# Side-chain swaps in a minibinder against PatD

The surface that the binder covered on PatD, the heterocyst frequency control protein of Prochlorothrix hollandica, was largely helical. It was rich in leucine, isoleucine and phenylalanine, with scattered polar residues and a proline-rich tail at one edge.

Target sequence: MAALQHHLQEGDRASDLIQEAFPPLHQFFQHHIATAQAPETLGTGSNRFQAIQTEVHKQMRLLALDMMFLRTAHPGAKQALRLQQIEQRLNLLQTYCGAIADLLPPP

Starting binder, 83 residues: EEEEEEEEEEEEKKKKRKKAIKEISKIIKALLSIEVRKYAKLVKALAKSISDSSDKKILLLLVKLLPLFAKLAYYLIEEEEKE

Co-folded model of the target and the binder:
Amino acid sequence: MAALQHHLQEGDRASDLIQEAFPPLHQFFQHHIATAQAPETLGTGSNRFQAIQTEVHKQMRLLALDMMFLRTAHPGAKQALRLQQIEQRLNLLQTYCGAIADLLPPP
Amino acid sequence: EEEEEEEEEEEEKKKKRKKAIKEISKIIKALLSIEVRKYAKLVKALAKSISDSSDKKILLLLVKLLPLFAKLAYYLIEEEEKE
């Protein structure tokens, strides 16, 4: 968290900020979501839940790799493509999380 | 009689575990809520300082994802309570 505040300068700010913003999100996922077992109470909906959950786990792993490669990427076309891929994965993750939430009873 | 007493003792252990899990779940949910608000506040403040719209967009997407993860975590914690 403190490192994010330090990177408020212009220039390479977005790449640094994105790389600093992701680890807390990733740790939250790993500690609270990735280790949890699929609910057994979903009945016939469990196949859809498991399929979407598998995609969420996959996208989180790929996103972590994207963040790793972004850390070493130089400014330019390759960095821009990596950022575009990250955006696509984040949009996909939001869609998948919405789909899982629709299968779950309200909290 | 021994079977009945052992079954009742095991049921009491399950009730105590369920109560303990519920109390832990309340604490975890409260901590998750604090983490979510802290993260969102920090990332939104950083996003406001950035002029590049594509980079700001990615940061805002990260902010939006954490509440969705928290919702999933709350549900999974509650499902564990039912076990």

All structures and binding outcomes here were computed, and none was measured. Each design was made from the best one so far, called the baseline, and compared with it. The starting binder could not be placed on the target with confidence.

## Along the two binder helices

The first design carried p.Leu66Val and p.Glu78Leu and was predicted to match the baseline in binding the target. Both swaps lay in the binder's second helix, where one shortened a hydrophobic side chain and the other replaced an acid with a hydrocarbon. The binder's placement stayed uncertain, and neither swap was kept.

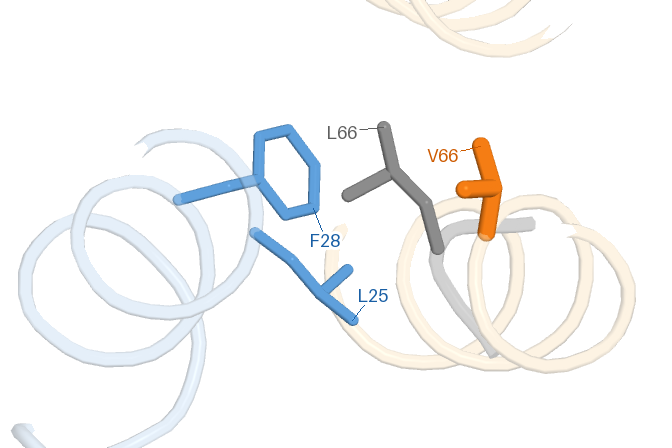
The p.Leu66Val swap beside target Leu25 and Phe28, with the old side chain in gray, the new one in orange and target residues in blue. These views use one predicted model apiece and draw its polar contacts as dashes; a bond that most other predictions lack is treated as absent in the text.

With p.Leu65Phe and p.Leu66Ile, predicted engagement with the target faded. These neighbors in the second helix remained hydrophobic but changed shape, one gaining a ring and the other a branch next to the backbone. Without a reliable pose, the decline could not be traced to a contact, and the pair was dropped.

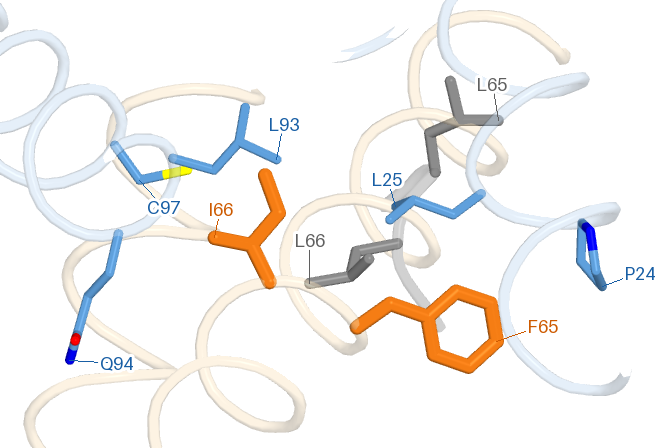
The p.Leu65Phe and p.Leu66Ile swaps near target Pro24, Leu25, Leu93, Gln94 and Cys97, with the old binder overlaid on the new pose.

All told, the design with p.Tyr39Gly and p.Leu42Gln was expected to bind more weakly than the baseline. Both swaps removed hydrophobic surface from the first helix, and glycine also tends to loosen helices. Either effect might have mattered, but the pose was too uncertain to say. The baseline stood.

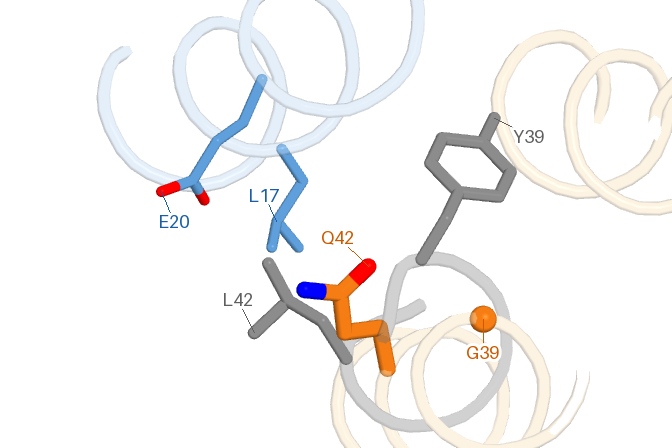
The p.Tyr39Gly and p.Leu42Gln swaps with target Leu17 and Glu20, the old binder overlaid on the new pose.

The binder bearing p.Tyr39Leu alone was predicted to engage the target less tightly than the baseline. Leucine is hydrophobic and suits a helix, so this result suggested that tyrosine's ring or hydroxyl offered something more. No dependable contacts were available to confirm that, and binder Tyr39 stayed.

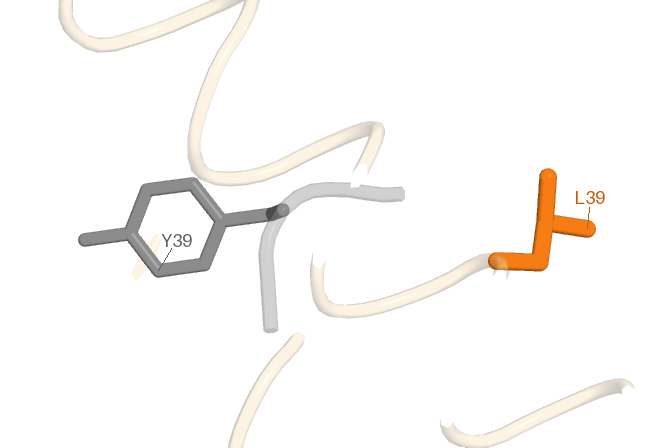
The p.Tyr39Leu swap, with the old binder overlaid on the new pose and no target residue near enough to draw.

Set against the baseline, the design with p.Glu35Gln and p.Ala70Gly was a weaker binder in the prediction. It lost a charge from the first helix and a methyl group from the second. Its placement was again unresolved, the two effects could not be separated, and both swaps were discarded.

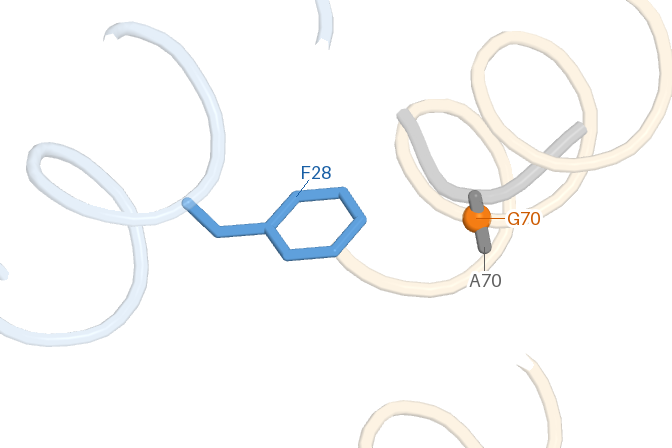
The p.Ala70Gly swap and target Phe28.

Checked in silico, p.Glu35Ile looked like a wash. Trading this first-helix acid for a branched hydrocarbon was a substantial chemical change, yet it did not settle the binder onto the target. The starting sequence remained the baseline.

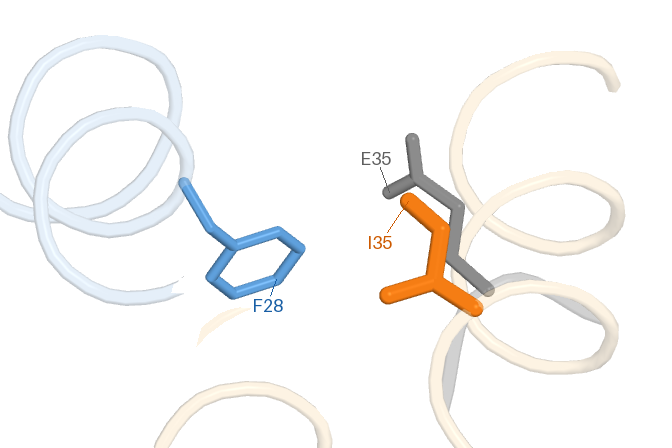
The p.Glu35Ile swap and target Phe28.

Next the binder carried p.Leu32Tyr and p.Val43Trp, and it was predicted to underperform the baseline. Both swaps put large aromatic rings on the first helix. Such rings need room, but with no trustworthy pose, crowding was only a guess. Neither was retained.

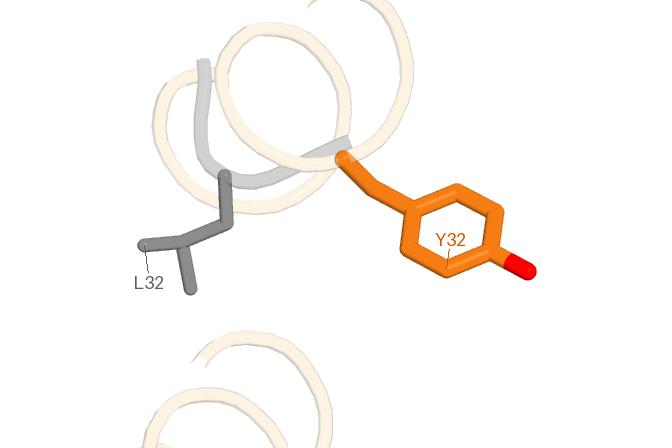
The p.Leu32Tyr swap, with the old binder overlaid on the new pose and no target residue within drawing range.

For the design with p.Leu65Phe and p.Phe69Leu, modelled engagement fell below the baseline's. The pair effectively moved an aromatic ring one turn along the second helix without changing the binder's composition. The result suggested that the ring's location mattered, although the pose remained uncertain. This pair was also set aside.

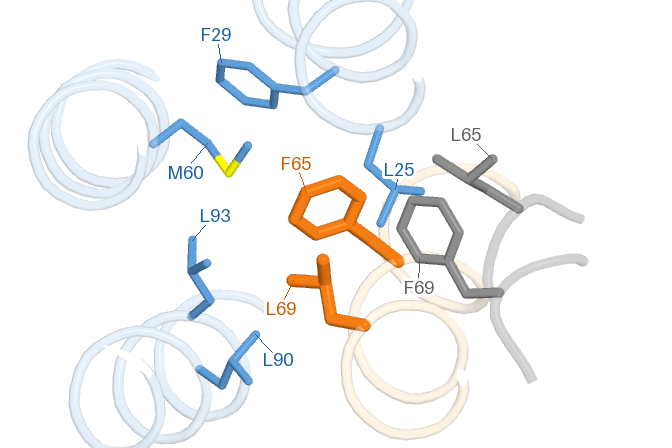
The p.Phe69Leu and p.Leu65Phe swaps among target Leu25, Phe29, Met60, Leu90 and Leu93, with the old binder overlaid on the new pose.

## The binder's ends and connecting loop

Overall, the design with p.Glu1Ser and p.Glu78Ile was predicted to bind far more strongly, and it became the baseline. The binder now had a credible pose, yet neither Ser1 at its N-terminus nor Ile78 late in its second helix held a steady contact with the target. The contacts therefore did not explain the gain.

Removing negative charge from the binder's acidic ends might have helped indirectly. However, the earlier design containing p.Glu78Leu had also lost that acid without improving, and neither new swap was tested alone.

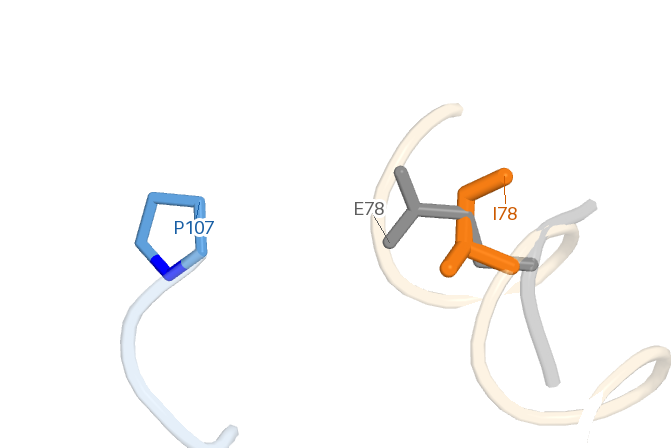
The p.Glu78Ile swap and target Pro107.

The binder bearing p.Ile50Ser was computed to engage the target more tightly than the baseline, and the swap was carried forward. In the loop between the binder's helices, Ile50 had packed against target Ala14 and Leu17, whereas Ser50 only grazed Leu17. The prediction thus improved even as local contact shrank. One possible reason was that a small, neutral, polar residue suited the turn and let the helices sit better.

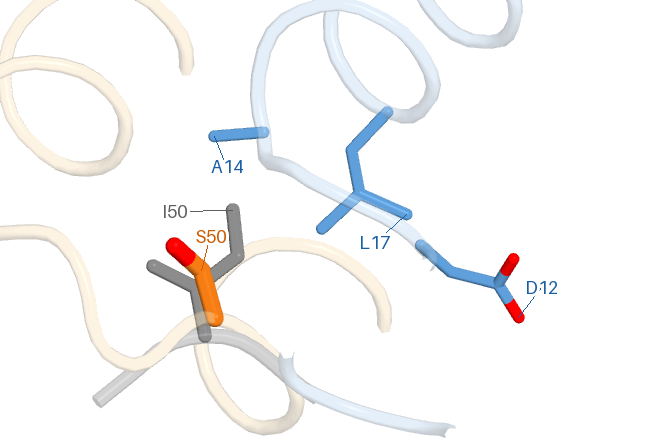
The p.Ile50Ser swap near target Asp12, Ala14 and Leu17.

Compared with that baseline, the design with p.Ser50Tyr and p.Leu65Trp was a far weaker predicted binder. Binder Ser50 had only skimmed target Leu17, while binder Leu65 had nestled against target Leu25, Leu93 and Gln94. With both positions enlarged, the binder could no longer be placed reliably.

Tryptophan may have been too big for the space between those target helices, which would fit the earlier declines with phenylalanine at this position. Position 65 never changed alone, though, and tyrosine in the loop could have contributed. Both swaps were rejected.

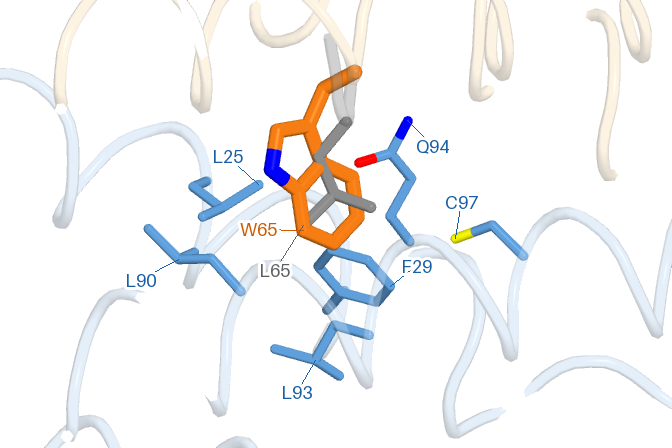
The p.Leu65Trp swap amid target Leu25, Phe29, Leu90, Leu93, Gln94 and Cys97.

## The face around target Ile18 and Phe28, and the tail

In silico, p.Leu32Asn with p.Ile58Thr looked like a large downgrade. In the first helix, binder Leu32 had rested on target Phe28, and asparagine made no lasting contact. In the second, binder Ile58 had reached target Ile18, Leu83 and Ile86, and the smaller threonine lost Leu83.

The pose also shifted. Binder Tyr39 lost its hydrogen bond to the backbone of target Ala21 and its packing on Leu25, and binder Glu35 left target Phe28. New contacts from binder Leu62 and Tyr75 evidently did not compensate. Polar groups probably made poor partners for these hydrophobic patches, and neither swap was kept.

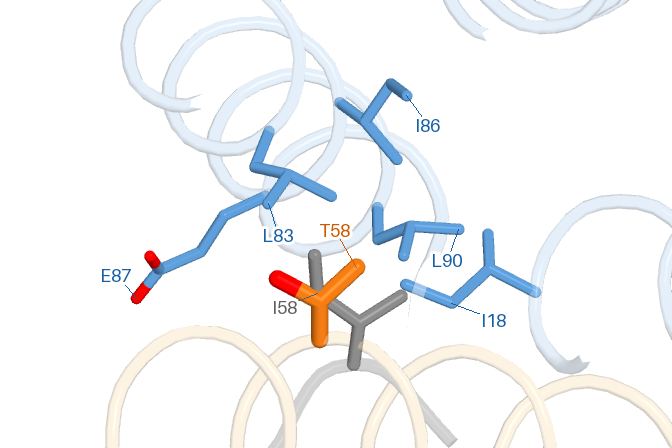
The p.Ile58Thr swap with target Ile18, Leu83, Ile86, Glu87 and Leu90.

Here the binder carried p.Ala70Gly on its own and was predicted to fall short of the baseline. Alanine and glycine both merely brushed target Phe28. Elsewhere, binder Leu32 gained contact with target His32 and binder Val43 with target Ala21, while binder Leu65 lost target Leu25. With so little change at position 70 itself, a more flexible second helix was a plausible cause, consistent with the earlier pair that included this swap. Ala70 stayed.

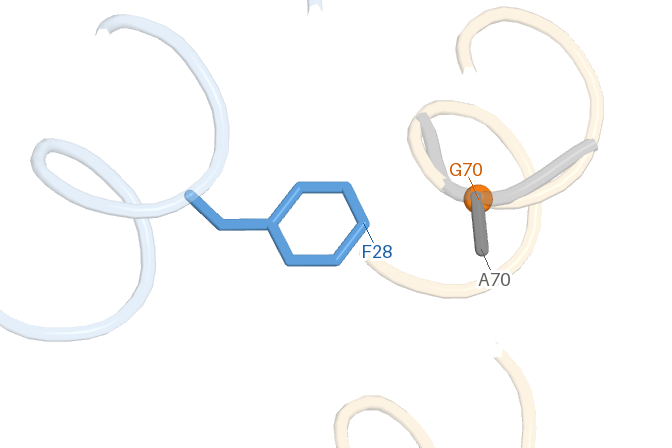
The p.Ala70Gly swap next to target Phe28.

With p.Leu66Phe and p.Tyr75Arg, predicted engagement intensified, and this design became the baseline. Binder Phe66 touched target Leu25 and Phe28 just as leucine had, but offered them a broader, aromatic face. Farther along the second helix, Tyr75 had lain against target Pro39, Leu104 and Pro105. Arg75 instead hydrogen-bonded to the backbone of target Ala101, Leu104 and Pro105, and packed against Leu104 and Pro107.

Backbone carbonyls are often left free where a helix ends and prolines follow, so arginine's hydrogen-bond donors plausibly suited this tail. Binder Val43 and Leu62 also gained packing on target Ala21, and binder Ala70 on target Phe28. Because the swaps came together, neither could be given the credit alone.

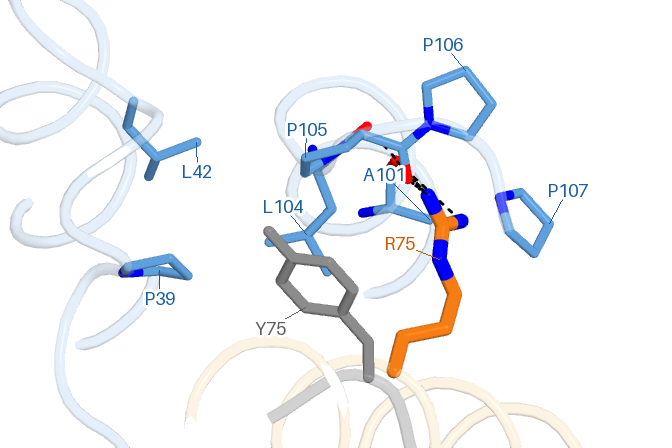
The p.Tyr75Arg swap near target Pro39, Ala101 and the stretch from Leu104 to Pro107.

On balance, the design with p.Ser50Asp and p.Phe66Leu was expected to bind far more weakly than the baseline. Aspartate lost the loop's faint touch on target Leu17, while the restored leucine still met target Leu25 and Phe28. In the first helix, binder Tyr39 came away from target Pro24 and Leu25, and binder Val43 from target Ala21. The second helix gained contacts, from Ile58 to target Glu87 and from Leu62 to target Ile18.

The smaller side chain at position 66 may have supported the first helix less well, or the loop's new charge may have been unwelcome near the target's acidic residues. Both swaps were dropped.

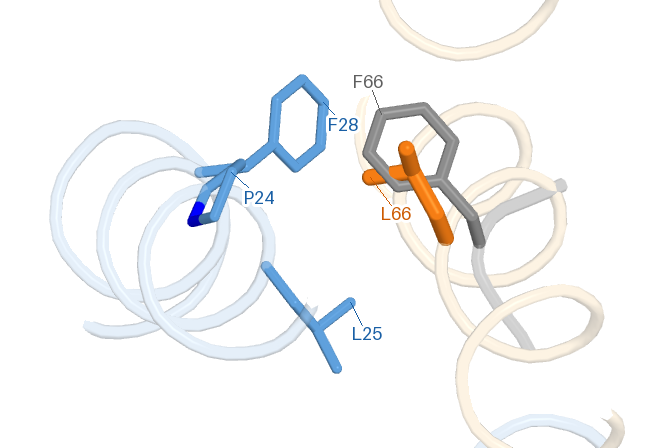
The p.Phe66Leu swap with target Pro24, Leu25 and Phe28.

The binder bearing p.Phe69Met and p.Ala70Leu was predicted to engage the target much less tightly than the baseline. Binder Phe69 had filled a pocket lined by target Leu25, Phe28, Phe29, Ile33, Met60 and Cys97. Methionine no longer reached Met60 or Cys97, and leucine at position 70 found no partner beyond target Phe28.

Binder Leu72 gained target Cys97 and Ala101, but binder Tyr39, Val43 and Leu46 lost target Leu25, Ala21 and Glu20, respectively. A flexible methionine probably filled the pocket less well than a ring, and the bulkier leucine may have nudged the binder away. Neither swap was adopted.

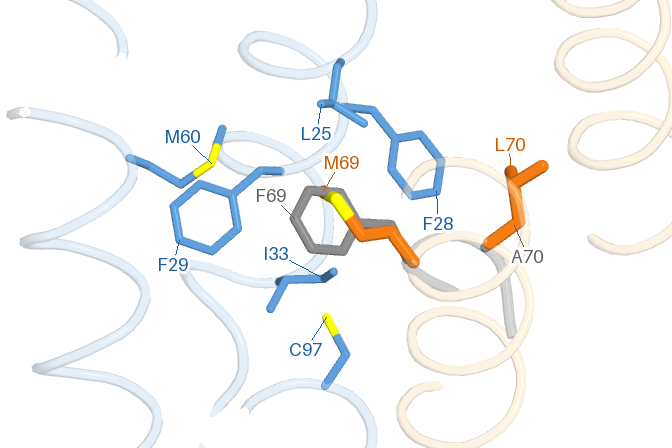
The p.Phe69Met and p.Ala70Leu swaps with target Leu25, Phe28, Phe29, Ile33, Met60 and Cys97.

## The interface as a whole

The best design combined p.Glu1Ser, p.Ile50Ser, p.Leu66Phe, p.Tyr75Arg and p.Glu78Ile. It was predicted to bind far better than the starting binder, with a confidently modelled interface.

Final sequence: SEEEEEEEEEEEKKKKRKKAIKEISKIIKALLSIEVRKYAKLVKALAKSSSDSSDKKILLLLVKLFPLFAKLAYRLIIEEEKE

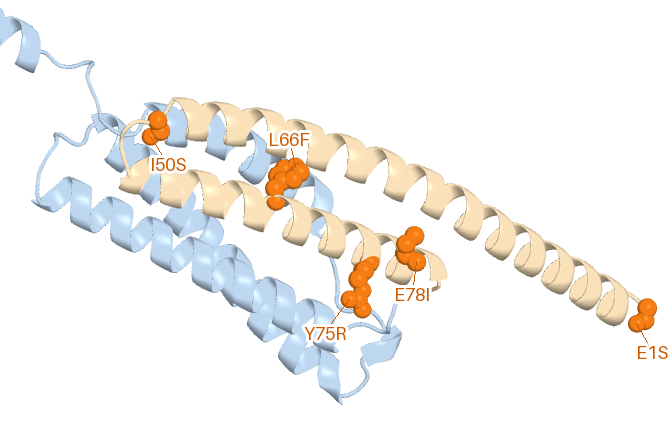
The whole final complex, with the target in pale blue, the binder in pale orange and side chains that differ from the start as orange spheres.

The predictions favored a hydrophobic stripe along the binder's second helix, although much of the evidence came from paired swaps. Phenylalanine at binder position 69 filled the pocket reaching target Met60, and another at 66 covered target Leu25 and Phe28. Leucine fitted at 65 and alanine at 70. Binder Ile58, supported by the untested Leu59, Leu61 and Leu62, covered the patch around target Ile18, Ile86 and Leu90, while binder Leu68, Leu72 and Leu76 extended the stripe the other way.

On the first helix, the predictions favored Tyr39, which combined packing with a hydrogen bond to the backbone of target Ala21, alongside the aliphatic Leu32, Val43 and Leu46. At the edges, they favored a small neutral residue at binder position 50 and arginine at 75 facing the backbone of the target's tail. Binder Lys57 added an untested salt bridge to target Glu87.

The predictions argued against glycine at binder positions 39 and 70, and against leucine at 39. More tentatively, they disfavored aromatic bulk at 65, a large or acidic residue at 50, leucine at 70, polar replacements at 32 and 58, and loss of the rings at 66 and 69.